Nanobody variants against an HxlR-type helix-turn-helix protein

A proline in a short loop marks the site studied here on an HTH hxlR-type domain-containing protein from Lactobacillales. Strands and helices complete the surface, placing leucines and an isoleucine among charged and polar side chains. All structures and binding changes described here come from computation, and none has been checked by experiment.

Target sequence: MKREGTVMMEQQNQAKLCDKFVATFDILGRKWNGLIIESLLLAGPQRFKDLATRVEACSDRVLVERLKELERANILERKVGLESSRAIYQLTQRGEAMRPVMRSIHEWADEYNH

Starting nanobody (VHH): EVQLVESGGGVVQPGGSLRLSCAASGFTVSSANVYWYRQAAGIERELIASISPNGFIYYVDSVKGRFTISRDNSENTMYLQMNSLRAEDTGLYYCAAAPTSKYYVTKLYWGQGTLVTVSS

Backbone model:
């Protein structure tokens, strides 16, 4: 009986990475995307200028490209705010669902980064 | 301790109106992202409206023009005014909030939910 359980586990040794998990890292694995998401979780809807200030190492040109990519991925959307004609960026429901993921990353960072 | 308590749910005929309230304690509603979600039977919980600390407001398309989110900072309470209610608006309505922090994303806090039934 124990050897049958071991054989079952060895058949799983060649399991490939989950396609859904790989697709998640196509988003989070792009430089700046995680920080853009974190900024929107932290402070809510923001203008471009606010995002550029918080993600300070990211150039404006790259930030524009990443916001378009995140919009195409349905992580955030670009809207006109009630009190301004300027664009506001905000997370979608899909983007907001990253909240517990980003909190876990921060907890790991607090424990292991010096 | 953070608490959110919804009220104002009930049974209403199609075309009717309800006003939901969400009383907050443990944080200031003006300094949080505040949300209304709904959950119909057999469906995932859906974000339907939100308001940010700087006053930016979101509505999902299915409620635009019928629902209005607002807050009263003096009572530390947020509201959802629901007009022109339809049978498909039936569900459990939750308020939720993420208080802002300088460095840390806070968790999303949830109320217990209040039931809205739209039936003829």
């Amino acid at each position: 009986m124990k050897r049958e359980g071991t054989v079952m586990m060895e058949q799983q040794n060649q399991a490939k990475l989950c396609d859904k998990f790989v697709a998640t890292f196509d988003i989070l694995g792009r430089k700046w995307n995680g920080l853009i998401i974190e900024s929107l979780l932290l402070a809510g809807p923001q203008r471009f200028k606010d995002l550029a200030t918080r993600v300070e190492a990211c150039s404006d040109r790259v930030l524009v490209e990443r916001l378009k990519e995140l919009e195409r991925a349905n992580i955030l959307e670009r809207k006109v705010g009630l009190e301004s004609s300027r664009a506001i960026y905000q997370l979608t429901q899909r983007g907001e669902a990253m909240r517990p993921v980003m909190r876990s990353i921060h907890e790991w960072a607090d424990e292991y980064n010096h | 301790e953070v608490q959110l308590v919804e009220s104002g749910g009930g049974v209403v005929q199609p075309g009717g109106s309800l006003r939901l309230s969400c009383a907050a304690s443990g944080f200031t509603v003006s300094s949080a992202n505040v949300y209304w979600y709904r959950q119909a039977a057999g469906i995932e919980r859906e974000l339907i409206a939100s308001i940010s600390p700087n006053g930016f407001i979101y509505y999902v398309d299915s409620v635009k023009g019928r629902f209005t989110i607002s807050r009263d900072n003096s009572e530390n309470t947020m509201y959802l005014q629901m007009n022109s209610l339809r049978a498909e608006d039936t569900g459990l309505y939750y308020c939720a909030a993420a208080p802002t922090s300088k460095y840390y994303v806070t968790k999303l806090y949830w109320g217990q939910g209040t039931l809205v039934t739209v039936s003829s």

Numbering is sequential along each chain and follows no antibody scheme. In the starting model, the binder's CDR2 lies against target P45, I88 and Q90, and Y35 of CDR1 hydrogen-bonds to target E96. CDR3 covers a helical surface that includes target L41, L42, R99, R103, H106 and D110, while framework residues R45 and L47 make backbone hydrogen bonds to target Q93. Every mutation is in the binder. Each candidate is built from and compared with the baseline, meaning the best design so far.

1. Y35F, in CDR1, is predicted to be damaging. The tyrosine rests against target E96 and hydrogen-bonds to it, whereas the phenylalanine variant cannot be placed reliably on the target. Phenylalanine keeps the ring but lacks the hydroxyl, which suggests that the bond to the carboxylate matters in this background. The starting design remains the baseline.

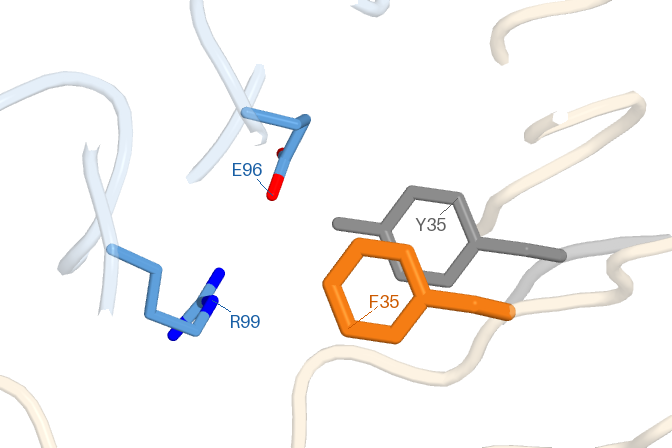
Y35F is shown near target E96 and R99, with the old side chain in gray, the new one in orange and target residues in blue. The close-ups each come from a single predicted structure, whose polar contacts are dashed; the text goes by what most predictions agree on, which may be fewer bonds.

2. Y58N in CDR2 and T100V in CDR3 together have a positive predicted effect. Like the tyrosine, N58 lies against target Q90, and its small amide adds a hydrogen bond to target K79. Position 100 only grazes target L42, as either threonine or valine. The new bond is a plausible contributor, but the effects of the two mutations cannot be separated. Both enter the baseline.

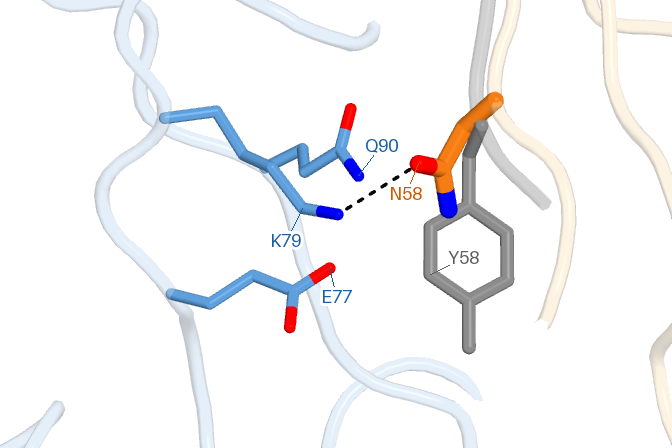
Y58N is shown with target E77, K79 and Q90.

3. With V105F in CDR3, the nanobody is predicted to bind far worse. The valine nestles among target L41, L42, R99 and R103 and makes a backbone hydrogen bond to R103. No dependable complex emerges with phenylalanine. A recess lined by leucines and arginine stems suits a nonpolar group, but probably lacks room for a ring. V105 is retained.

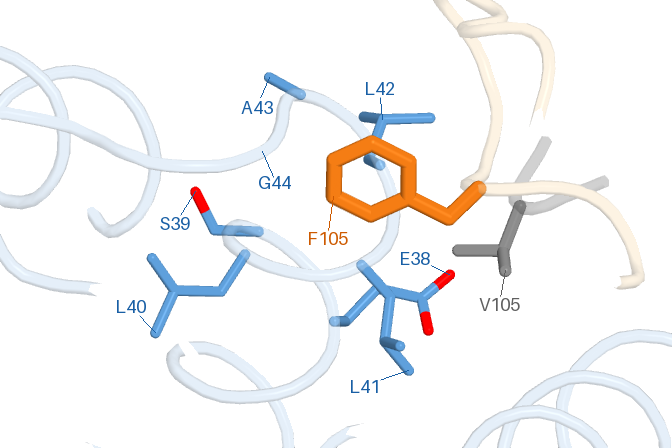
V105F is laid onto the earlier design's pose, beside target residues E38 through G44.

4. The reversion N58Y in CDR2, combined with Y104D in CDR3, is predicted to be strongly damaging. In the baseline, N58 hydrogen-bonds to target K79 and touches Q90, while Y104 lies against target H106 and D110 and hydrogen-bonds to the latter. The candidate's placement is uncertain. Aspartate removes the ring and would bring a negative charge toward D110, although the reversion may share the blame. Neither mutation is kept.

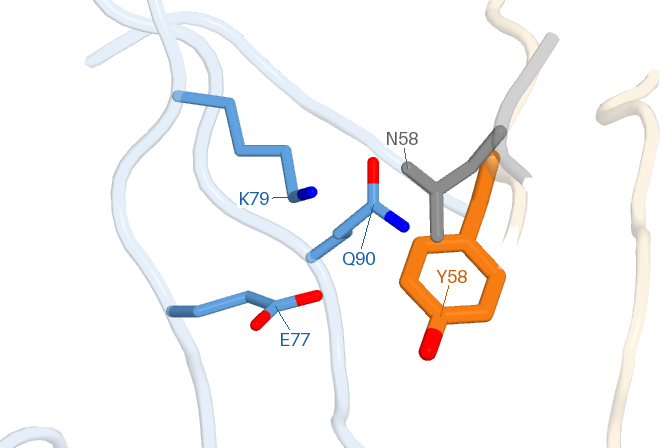
The N58Y reversion appears beside target E77, K79 and Q90.

5. For S52N in CDR2, the predicted effect is strongly negative. Serine sits against P45 in the target's loop, and the asparagine variant has no well-defined binding position. A close approach to the rigid proline ring may leave too little space for the larger amide. The baseline keeps serine.

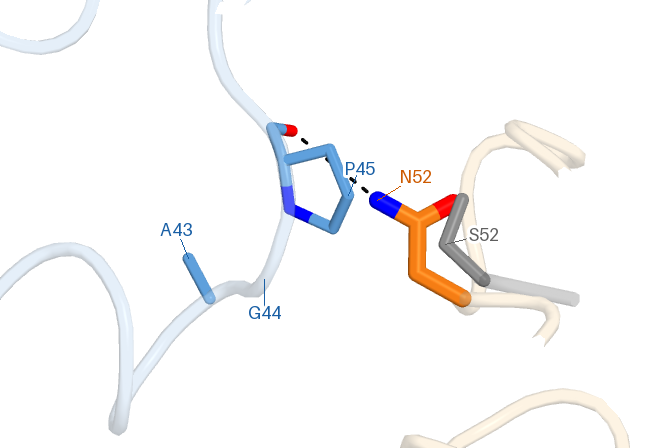
S52N is shown with target A43, G44 and P45.

6. V105N, in CDR3, is predicted to be damaging. Valine's contacts with target L41, L42, R99 and R103 give way to a model too uncertain to interpret. Asparagine is close to valine in size, but its amide would probably be poorly satisfied against these nonpolar groups. Together with candidate 3, this suggests that the position needs both compactness and hydrophobicity. Valine stays.

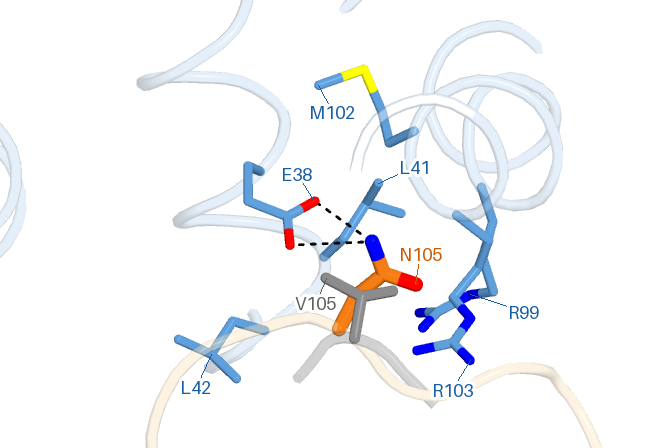
V105N is shown among target E38, L41, L42, R99, M102 and R103.

7. The CDR1 candidate N33F is predicted to bind much worse. Asparagine only skims target A43, G44 and P45, so there is little direct contact to lose, yet the phenylalanine variant finds no convincing fit. A large, rigid ring may be more than the space beside this loop can hold. The mutation is dropped.

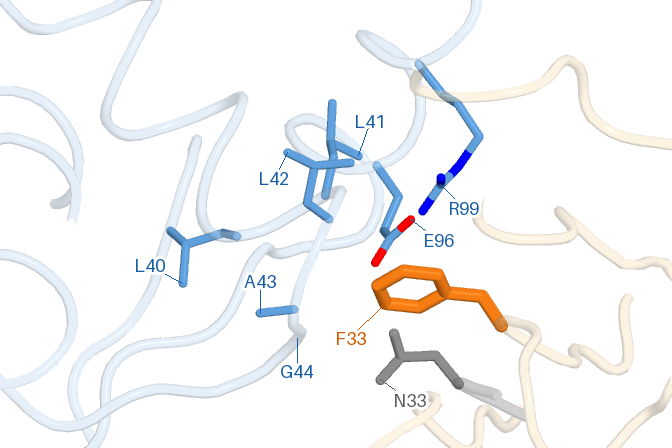
N33F appears with target L40 through G44, E96 and R99.

8. S101T, in CDR3, is predicted to be advantageous. Serine and threonine both make only marginal contact with target L42, so the contacts do not explain the gain. Threonine's branched side chain might help to steady CDR3, though this is conjecture. S101T joins Y58N and T100V in the baseline.

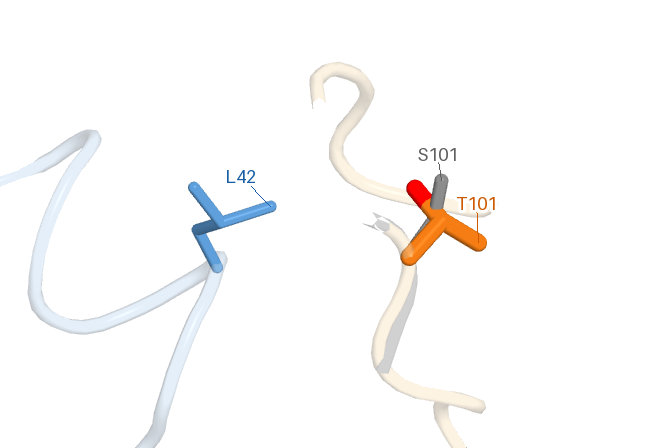
S101T is shown beside target L42.

9. L108E, in CDR3, has a large negative predicted effect. Leucine lies at the fringe of target R99, and although glutamate could in principle pair with an arginine, the variant yields no trustworthy complex. So faint a contact does not account for the loss. The leucine may instead support the shape of CDR3, and it is retained.

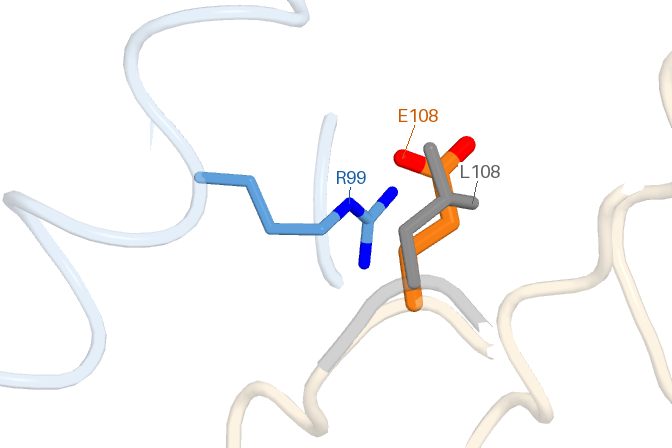
L108E is laid onto the earlier design's pose, near target R99.

10. With N33L in CDR1, the nanobody is predicted to bind far better. Where asparagine only brushes target A43, G44 and P45, leucine settles against G44. Glycine has no side chain, so a nonpolar group can approach its backbone closely. Leucine plausibly fills this space without the width and rigidity of the phenylalanine in candidate 7. N33L is carried forward.

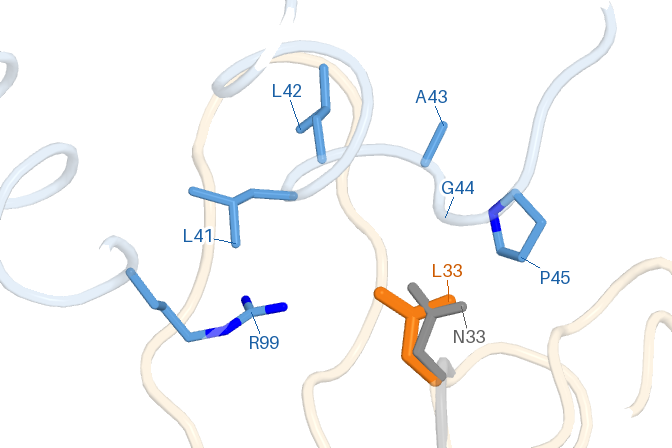
N33L is shown with target L41 through P45 and R99.

11. Y35F, now made in the updated baseline, is predicted to be tolerated, with essentially no change. The ring still lies against target E96, but its hydrogen bond is gone. Elsewhere, target Q90 exchanges its hydrogen bond with binder N58 for one with binder S50. The contrast with candidate 1 suggests that the mutations adopted since then make the interface less dependent on the hydroxyl. With no gain predicted, Y35 stays.

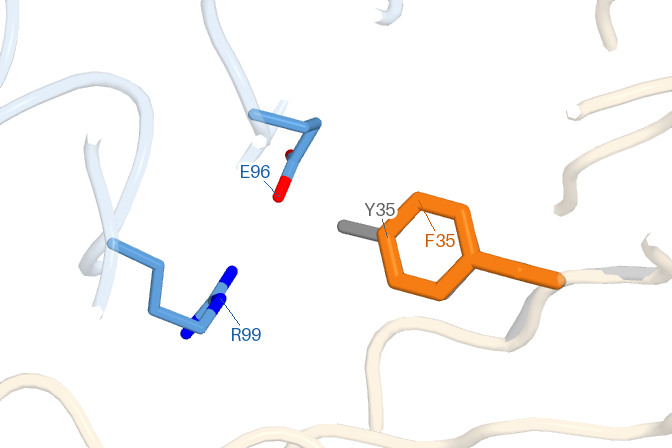
Y35F is drawn beside target E96 and R99.

12. For F56Y in CDR2, the predicted effect is neutral. Either ring lies against target P45 and I88, and the added hydroxyl gains no hydrogen bond. This nonpolar patch appears to accept both aromatic side chains about equally. The baseline keeps F56.

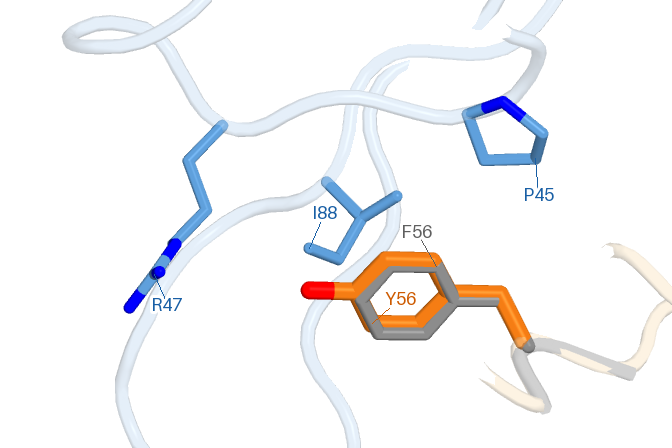
F56Y is shown with target P45, R47 and I88.

13. K102W, in CDR3, is predicted to be severely damaging. Lysine scarcely reaches target L42, whereas tryptophan presses against target A43, and binder N58 loses its hydrogen bond to target Q90. Accommodating the bulky indole may shift the nanobody enough to disturb CDR2, and removing the positive charge could also contribute. A new local contact need not improve the interface as a whole. K102 is retained.

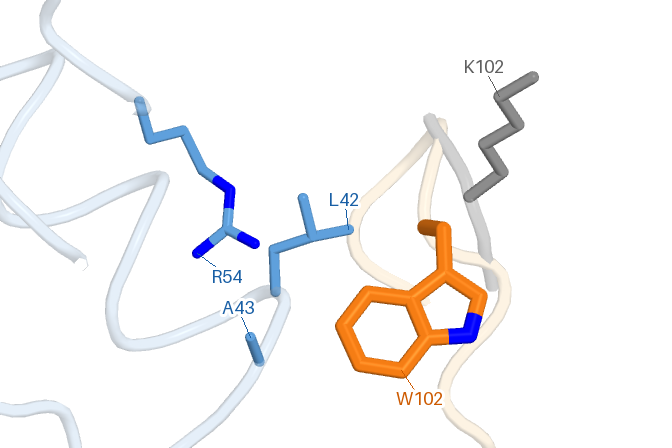
K102W appears with target L42, A43 and R54.

14. The CDR2 candidate N58K is predicted to bind worse. In the current baseline, asparagine both touches and hydrogen-bonds to target Q90. Lysine stays against Q90 but trades that bond for a salt bridge with target E77 and a hydrogen bond to the backbone of target L91. These contacts look favorable and do not readily explain the result. Ordering a long side chain, or bringing its charge near target K79, may cost more than they return. N58 stays.

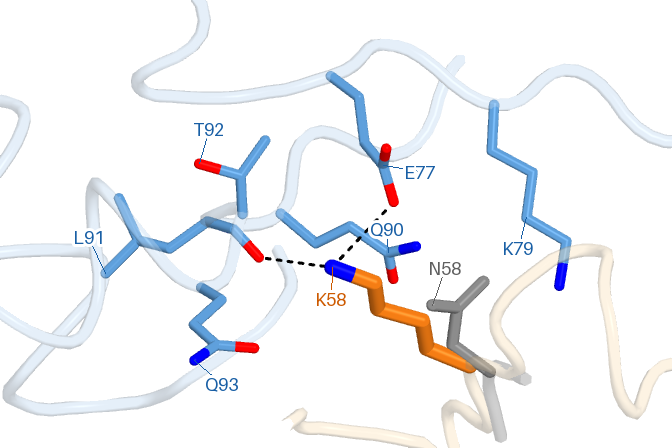
N58K is shown with target E77, K79 and Q90 through Q93.

15. L33Y in CDR1 and A98Q in CDR3 together have a strongly negative predicted effect. In the baseline, L33 rests on target G44 and A98 is just within reach of target R99, but the double mutant cannot be positioned with confidence. Crowding by an aromatic ring at position 33 would agree with candidate 7. Glutamine also adds bulk, however, so the loss cannot be assigned to either mutation. Both are discarded.

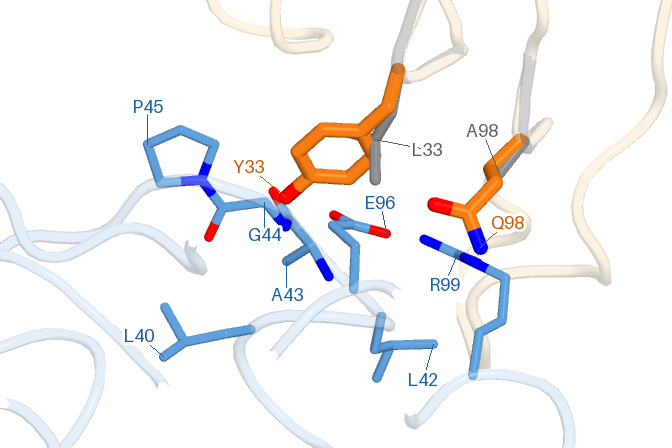
L33Y and A98Q are laid onto the earlier design's pose, with target residues including G44, P45, E96 and R99.

16. F56I, in CDR2, is predicted to be damaging. Isoleucine meets the same target residues, P45 and I88, so any difference presumably lies in the quality of the fit. Flat aromatic faces often stack well on proline, which would explain why tyrosine can stand in for phenylalanine while a branched aliphatic group does less well. The baseline is unchanged.

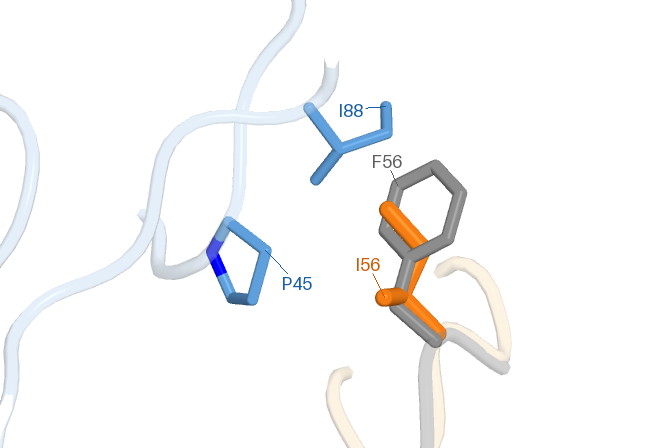
F56I is shown beside target P45 and I88.

17. With Y104L in CDR3, the nanobody is predicted to bind worse. Leucine still reaches target H106 but loses tyrosine's packing and hydrogen bond with target D110. Tyrosine seems suited to spanning these neighbors on the helix face, offering its ring to the histidine and its hydroxyl to the aspartate. Y104 is kept.

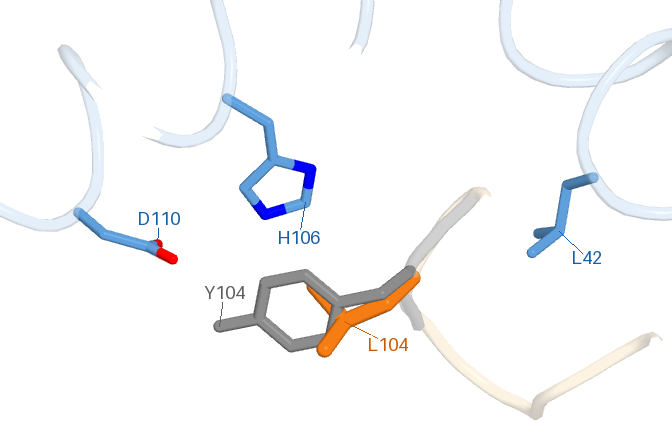
Y104L appears with target L42, H106 and D110.

18. For N58L in CDR2, the predicted effect is negative. Leucine remains against target Q90 but cannot form asparagine's hydrogen bond to it. Because the side chains are similar in shape, the result suggests that this polar stretch of strand prefers a polar partner. The same exchange that helps at position 33 is therefore not adopted here.

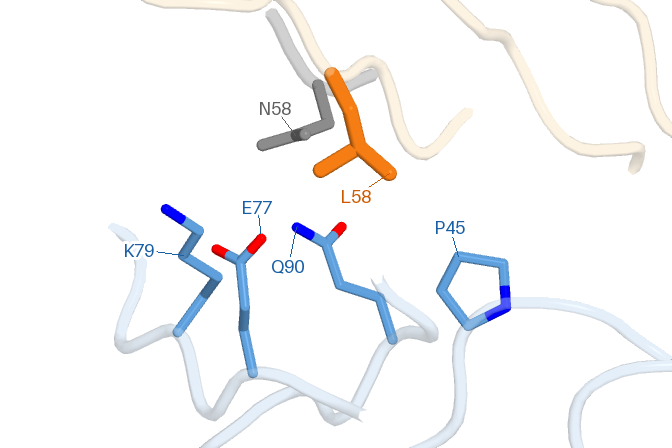
N58L is shown with target P45, E77, K79 and Q90.

The best design overall is candidate 10, which carries N33L, Y58N, T100V and S101T. It is predicted to bind far better than the starting nanobody, and its interface is modelled with confidence.

Final sequence: EVQLVESGGGVVQPGGSLRLSCAASGFTVSSALVYWYRQAAGIERELIASISPNGFINYVDSVKGRFTISRDNSENTMYLQMNSLRAEDTGLYYCAAAPVTKYYVTKLYWGQGTLVTVSS

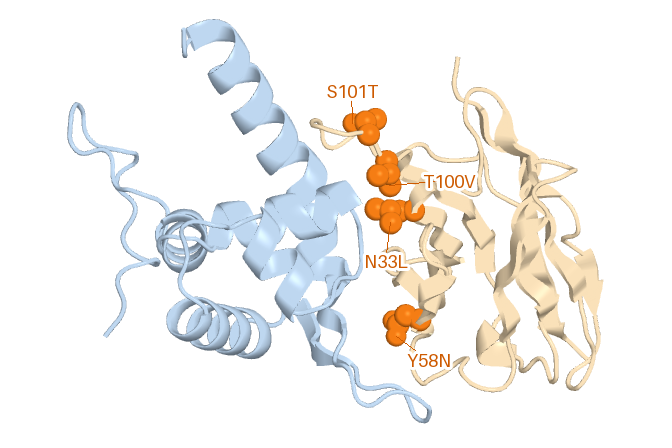
The whole final complex is shown with the target in pale blue, the binder in pale orange and the side chains that differ from the start as orange spheres.

On the target's helices, the predictions favor a compact nonpolar residue at binder position 105, where valine fits among target E38, L41, L42, R99 and R103. They also favor tyrosine at 104 to span target H106 and D110. Backbone hydrogen bonds from binder V105 and T106 to target R103 and R99, and from the framework to target Q93, support this arrangement. Binder position 35 presents a ring to target E96, with a hydroxyl that matters in the starting design but is dispensable in the best one.

Around the target's loop and strands, the predictions favor leucine at binder position 33 against G44, a small residue such as serine at 52 against P45, and phenylalanine or tyrosine at 56 over P45 and I88. At binder position 58, a short, neutral amide beside target Q90 fares better than lysine or leucine. Threonine is preferred to serine at 101, for reasons the contacts leave open.

The predictions argue against aromatic rings at binder positions 33 and 105, asparagine at 52 or 105, and aliphatic replacements for the rings at 56 and 104. They also disfavor tryptophan at 102 and glutamate at 108, even though the original residues there hardly meet the target. Overall, they favor side chains matched in size and polarity to each patch over those that simply add bulk or charge.